The target was ThiS, a small sulfur-carrier protein of thiamine biosynthesis. Its site comprised a helix, the loop following it, and neighbouring strands and loops. The binder was an antibody Fv.

Target sequence: MSTIEINFNSQPTSVPAGTTLLEIIAGHIGKELTEAGQAVDGSKLGLAAAVNGAVVPRSGWAARELGEGHSVELVTAAQGG

Starting design: VH: QVQLQESGPGLVKPSETLSLTCTVSGFSISGKFMHWVRQAPGKGLEWLGVIYYKGLTNYNTPFTSRLTISVDTSKNQFSLKLSSVTAADTAVYYCARLFGGDKDHWGQGTLVTVSS VL: EIVLTQSPDFQSVTPKEKVTITCRASQSISEDLHWYQQKPDQSPKLLIKHASELLSGIPSRFSGSGSGTDFTLTINSLEAEDAATYYCQQDIFPPWTFGQGTKLEIK

Here is the predicted structure of the unmutated complex.
């Protein structure tokens, strides 16, 4: 399987080619997500995500395929910073 | 009916690799988060890691250098390998789908003893 | 890593008494706290999800409450079959962690 390298929260991270933003977020938090970016378990996620400096709305996470060298930033809204 | 079943050798020598397979029936593991959890005799539960489709993983910090979780969706199986084992790795090992809806699914567990 | 500390570690209890077990998180985990029951030689069984949601088939004498860092599992009228070890577990962020367990025995 071919892989790409991305920067996830400023850390080089190798993932399979074709990996979406939804999949990276799901793996980071360890929770199954719906296509709408909601936790399958019903918990509320206080998360925002950006790719290459542009915020991706939660409804767009499943459609956002990541590419070589993309920068992915994940921020928790509950953290205040 | 959902069933998860762990299988593999129950005795492993120190410094060798512990290897287990979880066979899943009643649902497809494709697109699901599948977990390994262990419990040393008389001790609490310890989360080891998770794998989901495309082979992405997240491992508990103490195990990042020794643990490999892999998946074979054509067999509806996922596996655990833990290298360089010591007596401290003696435990009951469970496979599970943790909170994929209204309830968990756990295997019955398999005891692995690390002894010379 | 989020540490979950349960209290008490062990309690010997009389049937029909009210039993309270606490779980304290080292940082806020919102309501992402779950309670498991484990009987000897059995897999853990999920009782309560999201602090207070009782799973289908679990007796109504079990209840949960709390959010943030302080959580409680209550058994309102203990039955002999409730003798077991109880674990809290969080899944707000990896690594997922469990409390050390609370063992309940019948007097």
């Amino acid at each position: 399987m071919s892989t790409i390298e991305i920067n996830f929260n400023s850390q080089p991270t190798s993932v399979p080619a074709g990996t979406t933003l939804l999949e990276i977020i799901a793996g980071h938090i360890g929770k199954e997500l719906t296509e709408a970016g909601q936790a399958v378990d019903g918990s509320k996620l206080g998360l925002a995500a950006a790719v290459n400096g542009a915020v991706v709305p939660r409804s767009g996470w499943a459609a956002r395929e990541l590419g070589e060298g993309h920068s992915v930033e994940l921020v928790t809204a509950a953290q205040g910073g | 009916q959902v069933q998860l079943q762990e299988s593999g050798p129950g005795l492993v020598k120190p410094s060798e690799t512990l290897s287990l397979t979880c066979t899943v029936s009643g649902f497809s593991i494709s697109g699901k988060f599948m977990h390994w959890v262990r419990q040393a005799p008389g001790k609490g539960l310890e989360w080891l890691g998770v794998i989901y489709y495309k082979g992405l993983t997240n491992y508990n910090t103490p195990f990042t250098s020794r643990l490999t979780i892999s998946v074979d969706t054509s067999k509806n199986q996922f596996s655990l390998k833990l290298s360089s084992v010591t007596a401290a790795d003696t435990a009951v090992y469970y496979c599970a789908r943790l909170f994929g809806g209204d309830k968990d699914h756990w295997g019955q567990g398999t005891l692995v003893t690390v002894s010379s | 890593e989020i540490v979950l500390t349960q209290s008490p570690d062990f309690q010997s209890v009389t049937p029909k008494e009210k039993v309270t077990i606490t779980c304290r998180a080292s940082q806020s985990i919102s309501e992402d706290l779950h309670w498991y029951q484990q009987k000897p030689d059995q897999s853990p069984k999920l009782l309560i999800k999201h602090a207070s949601e009782l799973l289908s088939g679990i007796p109504s004498r079990f209840s949960g409450s709390g959010s943030g860092t302080d959580f409680t599992l209550t058994i309102n009228s203990l039955e002999a079959e409730d003798a077991a070890t109880y674990y809290c577990q969080q899944d707000i962020f990896p690594p997922w962690t469990f409390g050390q367990g609370t063992k309940l025995e019948i007097k």

The helix presented E23, I24 and A26 to I29, then led into G30, K31 and E32. Nearby lay V15 to T19, the V40 to S43 loop, and strand residues L47 and T76. Target residues carry no prefix here, while H: and L: mark the binder's heavy and light chains, each numbered sequentially. Every structure and binding outcome was computed, and nothing was measured.

## Candidate 1

Versus the starting design, H:L56->P, L:H50->K and L:D91->I were predicted to bind worse. In CDR-H2, H:L56 had rested on V15 and P16. L:H50 in CDR-L2 had met D41 and S43, and L:D91 in CDR-L3 had formed a salt bridge with K31. Isoleucine could not keep that charge pair, but without a reliable pose the cause remained uncertain.

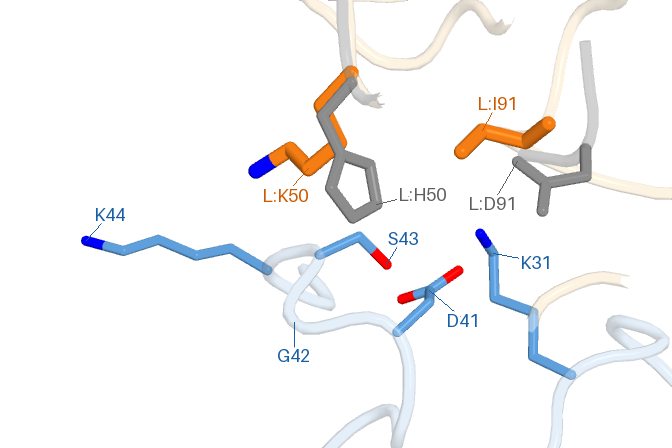
L:D91->I and L:H50->K are overlaid on the earlier pose near K31, D41 and S43, with old side chains gray, new ones orange and target residues blue. Here and below, any dashes link polar atoms that lie close in one sampled model; the discussion ignores those that don't recur across predictions.

## Candidate 2

After H:Y53->N and L:D32->T, the binder was expected to hold the target more loosely than the running best did. H:Y53 in CDR-H2 had leaned on E23, and L:D32 in CDR-L1 had paired with K31. The candidate could not be placed confidently, though losing an aromatic surface or a complementary charge may have mattered.

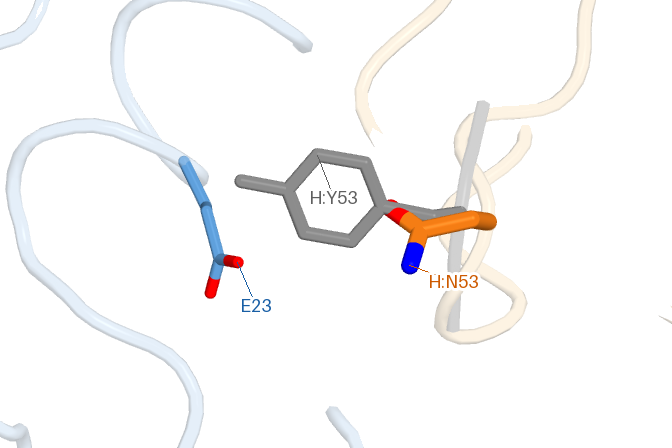
H:Y53->N is shown beside target E23.

## Candidate 3

H:F33->S and H:K54->R were tried, and modelled binding dropped. The H:F33 ring in CDR-H1 had covered A26, G27 and G30 to E32, while its backbone hydrogen-bonded to E32. H:K54 in CDR-H2 had made a salt bridge with E23. Serine removed the ring and arginine kept the charge, but no dependable pose showed the consequences.

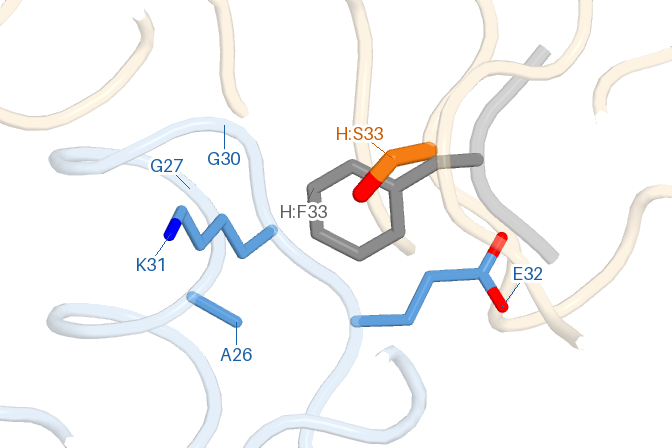
H:F33->S is shown with A26, G27 and G30 to E32.

## Candidate 4

Against the running best, H:F33->R with L:P94->I was predicted to bind far worse. A long, charged side chain replaced the ring over the helix end, and CDR-L3 lost a rigid proline that had sat against H28 and I29. Either could have disturbed the fit, and the new contacts were unresolved.

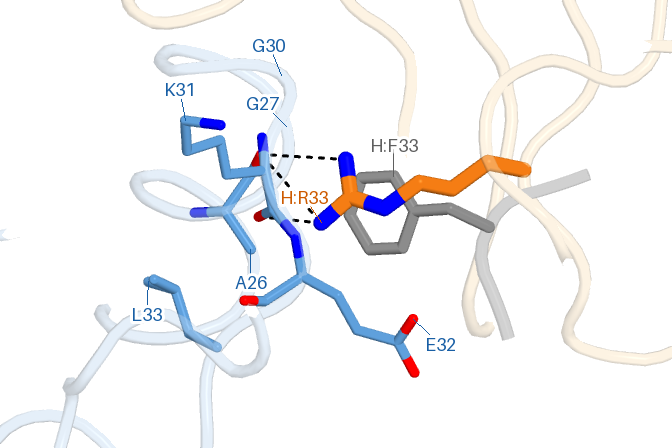
H:F33->R appears near A26, G27 and G30 to L33.

## Candidate 5

After H:K32->I and H:Y52->N, the computed hold on the target was far looser. H:K32 in CDR-H1 had only grazed E32, whereas H:Y52 in CDR-H2 had lain against G27. No trustworthy pose emerged, and those modest earlier contacts did not explain so large a loss.

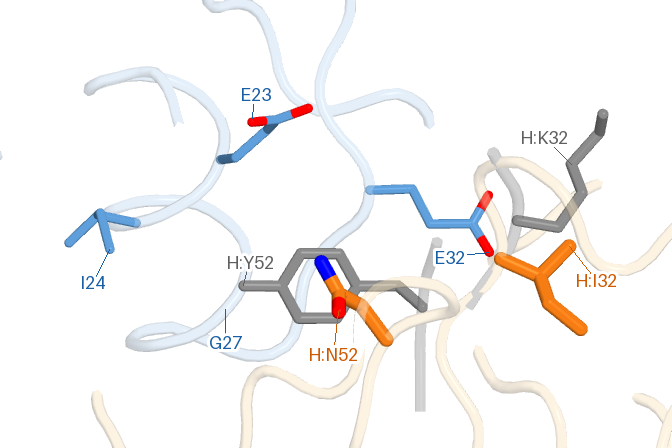
H:Y52->N and H:K32->I are drawn with E23, I24, G27 and E32.

## Candidate 6

H:F33->Y and L:P94->V were tried, and predicted binding fell sharply. Tyrosine added a hydroxyl to the ring by G27 and G30, while valine replaced the proline beside H28 and I29. Crowding or a reshaped CDR-L3 was plausible, but the pose was too uncertain to tell.

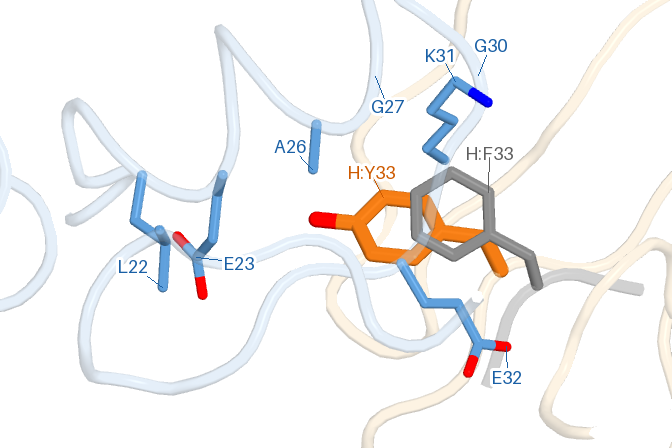
H:F33->Y is shown among E23, A26, G27 and G30 to E32.

## Candidate 7

Versus the running best, H:K54->Y and L:I92->V were expected to bind much worse. Tyrosine gave up the charge that had paired with E23, while L:I92 in CDR-L3 had scarcely reached I29. The lost salt bridge seemed the likelier cause, although there was no reliable pose and neither replacement was tried alone.

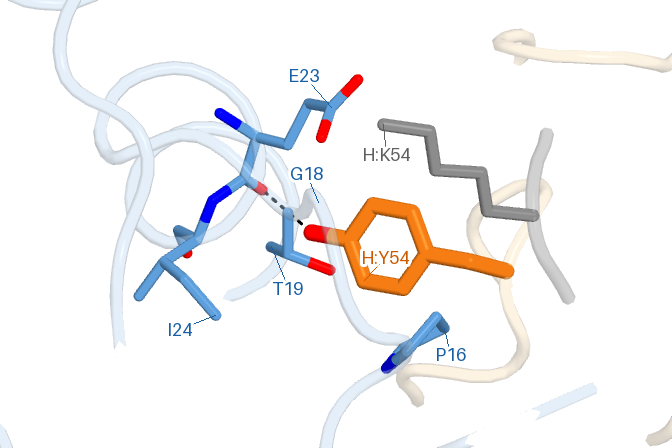
H:K54->Y is drawn near P16, T19 and E23.

## Candidate 8

After L:I92->F and L:F93->L, the binder was modelled as holding on more loosely. These CDR-L3 positions had brushed I29 and rested on T76, respectively. Neither new side chain kept a consistent target contact, suggesting that moving the ring one position along sacrificed useful packing.

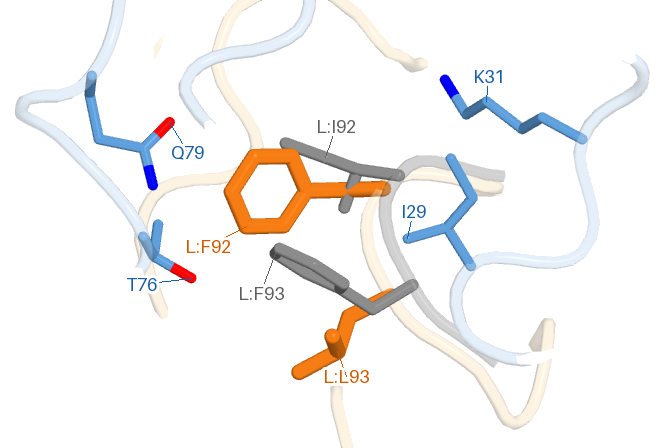
L:I92->F and L:F93->L appear with I29, K31, T76 and Q79.

## Candidate 9

H:Y53->W and H:G100->A were tried, and computed binding declined. H:Y53 had contacted E23, and H:G100 in CDR-H3 had lightly touched E32 and V40. Both replacements added bulk, but the complex was too uncertain to show whether that mattered. The starting design remained the running best.

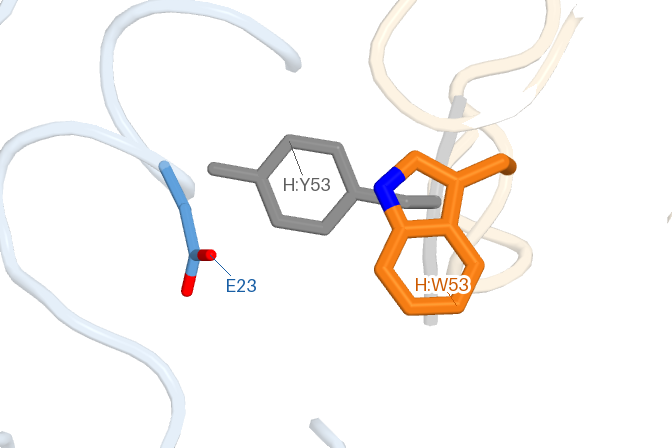
H:Y53->W is shown next to E23.

## Candidate 10

Versus the running best, H:K32->A, H:F33->A and H:F99->G were predicted to bind far better. H:A32 grazed E32 as the lysine had. H:A33 gave up the ring's broad coverage but kept its packing and backbone hydrogen bond with E32. In CDR-H3, H:G99 only skimmed E32, V40 and D41, where phenylalanine had pressed on D41.

Elsewhere, H:H35 and H:V50 came against G30, with H:H35 also hydrogen-bonding to its backbone. Glycine leaves the main chain exposed, so shedding bulk probably let the binder settle closer there, though no single replacement could be credited. The gain came despite losing the H:L56 contact with P16 and the L:D32 salt bridge to K31. All three replacements were carried forward.

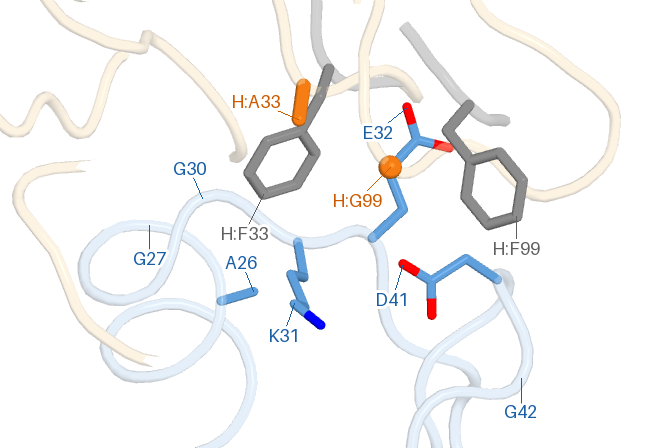
H:F33->A and H:F99->G are shown with G27, G30 to E32, and D41.

## Candidate 11

After H:N58->L and L:W96->D, the predicted grip was far looser than that of the running best. H:N58 in CDR-H2 had hydrogen-bonded to the H28 backbone, which leucine's side chain could not do. L:W96 in CDR-L3 had bonded to the I29 backbone and covered G30, whereas aspartate made no lasting contact. H:H35 and H:V50 also left G30, and a new bond from L:H50 to S43 apparently could not compensate.

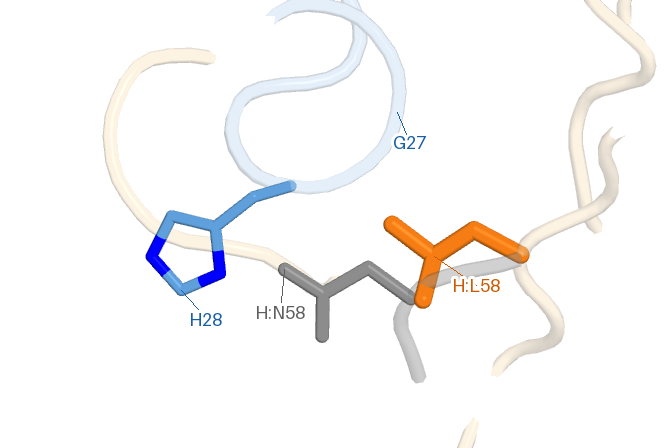
H:N58->L is drawn beside target G27 and H28.

## Candidate 12

H:K54->Y, H:L98->R and H:G100->W were tried, and modelled binding dropped steeply. Tyrosine exchanged the E23 salt bridge for a hydrogen bond. In CDR-H3, H:R98 lost the leucine's faint contacts with G30 and E32, and H:W100 merely brushed E32. L:D91 gained a backbone hydrogen bond to K31, but L:P94 left H28 and L:W96 lost its bond to I29. Both lost charge and added bulk may have contributed.

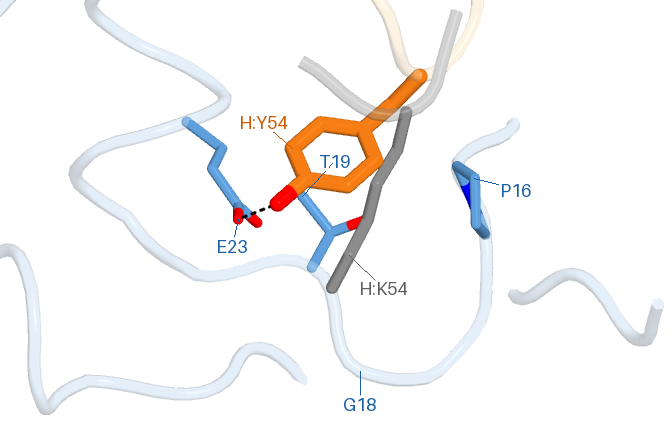
H:K54->Y appears with P16, G18, T19 and E23.

## Candidate 13

Compared with the running best, H:Y52->N and H:L56->I were expected to bind better. Tyrosine had lain across A26, G27 and E32, while asparagine kept G27 and hydrogen-bonded to the E23 backbone. Isoleucine retained the hydrophobic V15 and I24 contacts and traded E23 for G27. H:A33 gained G30 and K31 but lost its bond to E32. L:F93 reached L47, while L:H50 left D41 and L:P94 left H28.

A short polar side chain seemed to suit the accessible helix backbone. Yet H:Y52->N had also been part of candidate 5, so any benefit probably depended on its neighbours. Both replacements were kept.

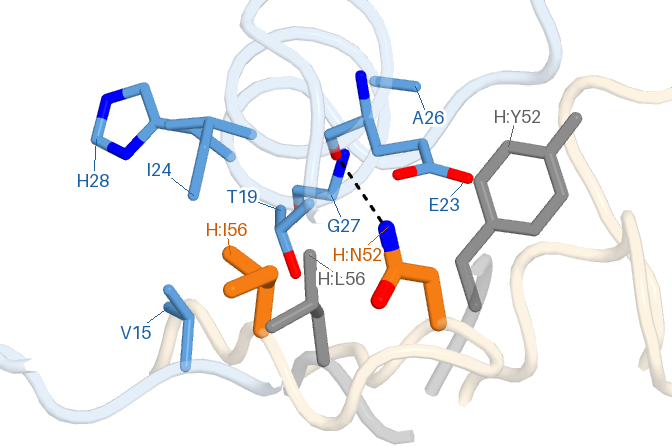
H:L56->I and H:Y52->N are shown against V15, E23, I24 and G27.

## Candidate 14

After H:K54->R and H:G101->P, the binder was predicted to hold on about as tightly as the running best did. Arginine preserved the E23 salt bridge and exchanged P16 packing for a hydrogen bond to the G18 backbone. In CDR-H3, proline met V40 where glycine had grazed D41, and H:K103 paired with D41. H:A33 regained its E32 bond, but its lost packing on G30 and K31, and that of H:H35 on G30, may have offset the gains. Neither replacement was kept.

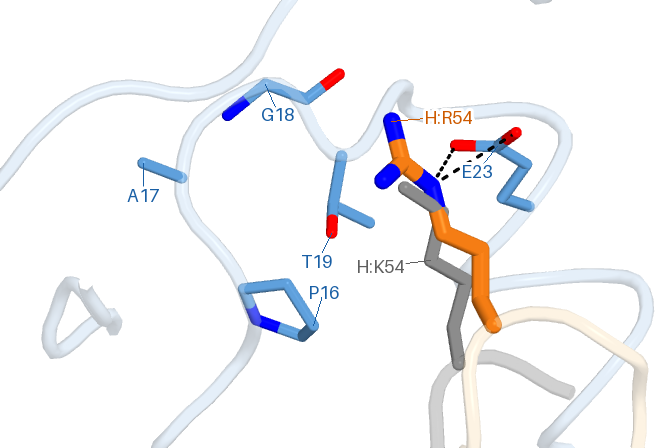
H:K54->R is drawn with P16 to T19 and E23.

## Candidate 15

H:K54->R and L:I92->F were tried, and computed binding held steady. Arginine again reached G18 in place of P16 while pairing with E23, and L:H50 returned to D41. Neither L:I92 nor L:F92 engaged the target consistently. The added contacts brought no evident advantage, and the running best stood.

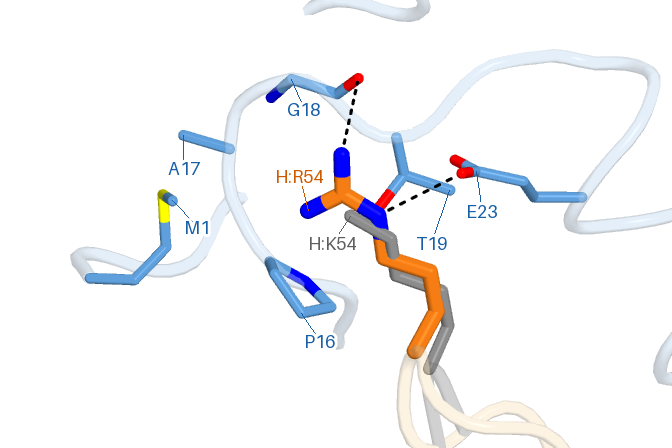
H:K54->R appears near M1, P16, G18 and E23.

## Candidate 16

Versus the running best, H:Y53->H with H:K54->R was predicted to bind better. Histidine kept the tyrosine's hydrogen bond to E23 and also packed against it. Arginine retained the salt bridge and P16 contact while adding T19 and the G18 backbone bond. Since arginine had brought no gain in the previous two pairings, histidine or the combination probably made the difference. Both were carried forward.

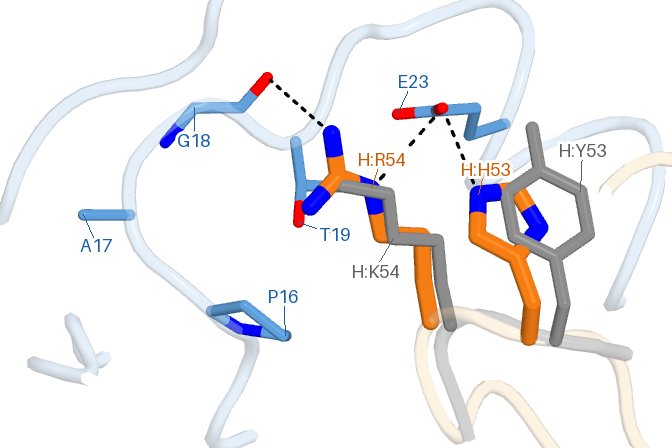
H:K54->R and H:Y53->H are shown with P16 to T19 and E23.

## Candidate 17

After H:A32->V, H:A33->S and H:R54->I, the modelled hold was far looser. Valine gained packing on E32, but serine kept only G30 of the alanine's G30 and K31 contacts. Isoleucine still met P16, T19 and E23, without the salt bridge or G18 bond, and H:I56 slipped off V15. Packing alone seemed a poor substitute for arginine's polar contacts, though the replacements were not separated. None was kept.

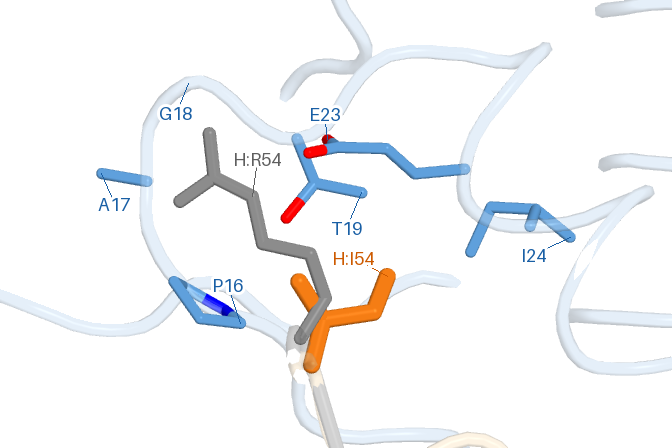
H:R54->I is drawn beside P16 to T19, E23 and I24.

## The resulting design

Candidate 16 was the best overall and was predicted to bind far better than the start. It carried H:K32->A, H:F33->A, H:Y52->N, H:Y53->H, H:K54->R, H:L56->I and H:F99->G, with the light chain unchanged.

Final sequence: VH: QVQLQESGPGLVKPSETLSLTCTVSGFSISGAAMHWVRQAPGKGLEWLGVINHRGITNYNTPFTSRLTISVDTSKNQFSLKLSSVTAADTAVYYCARLGGGDKDHWGQGTLVTVSS VL: EIVLTQSPDFQSVTPKEKVTITCRASQSISEDLHWYQQKPDQSPKLLIKHASELLSGIPSRFSGSGSGTDFTLTINSLEAEDAATYYCQQDIFPPWTFGQGTKLEIK

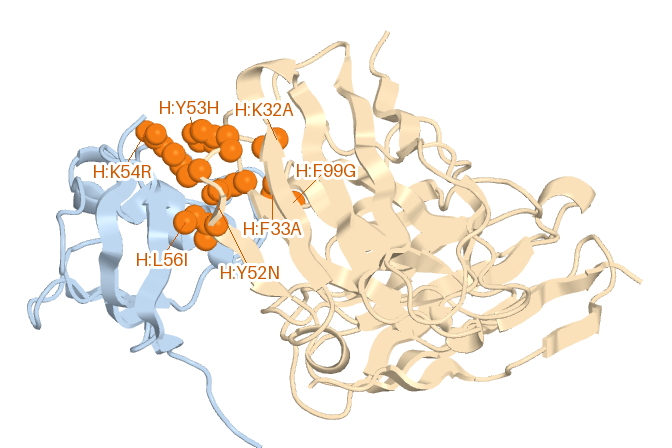
The whole final complex shows the target in pale blue, the binder in pale orange and side chains that differ from the start as orange spheres.

## What the target favored

The predictions favored a close approach to the helix end and G30 to E32. The small residues H:A32, H:A33 and H:G99 worked as a set, apparently letting H:H35 and H:V50 reach G30. Around them, H:N58 offered an amide to H28, L:P94 met I29, and the L:W96 ring covered G30 and K31. Complementary charges paired H:R97 with E32 and L:D91 with K31.

Around E23, the preferred combination was hydrogen bonding from H:N52 and H:H53 with a long, positive side chain at H:R54. Hydrophobic H:I56 suited V15 and I24, aromatic L:F93 covered L47 and T76, and L:H50 lay against D41 to S43.

The predictions disfavored bulky or polar alternatives to H:A33, uncharged alternatives to H:R54, larger residues at H:G100, and the replacements tried at H:N58, L:F93, L:P94 and L:W96. Because every candidate combined replacements, these preferences applied most firmly to the combinations tried.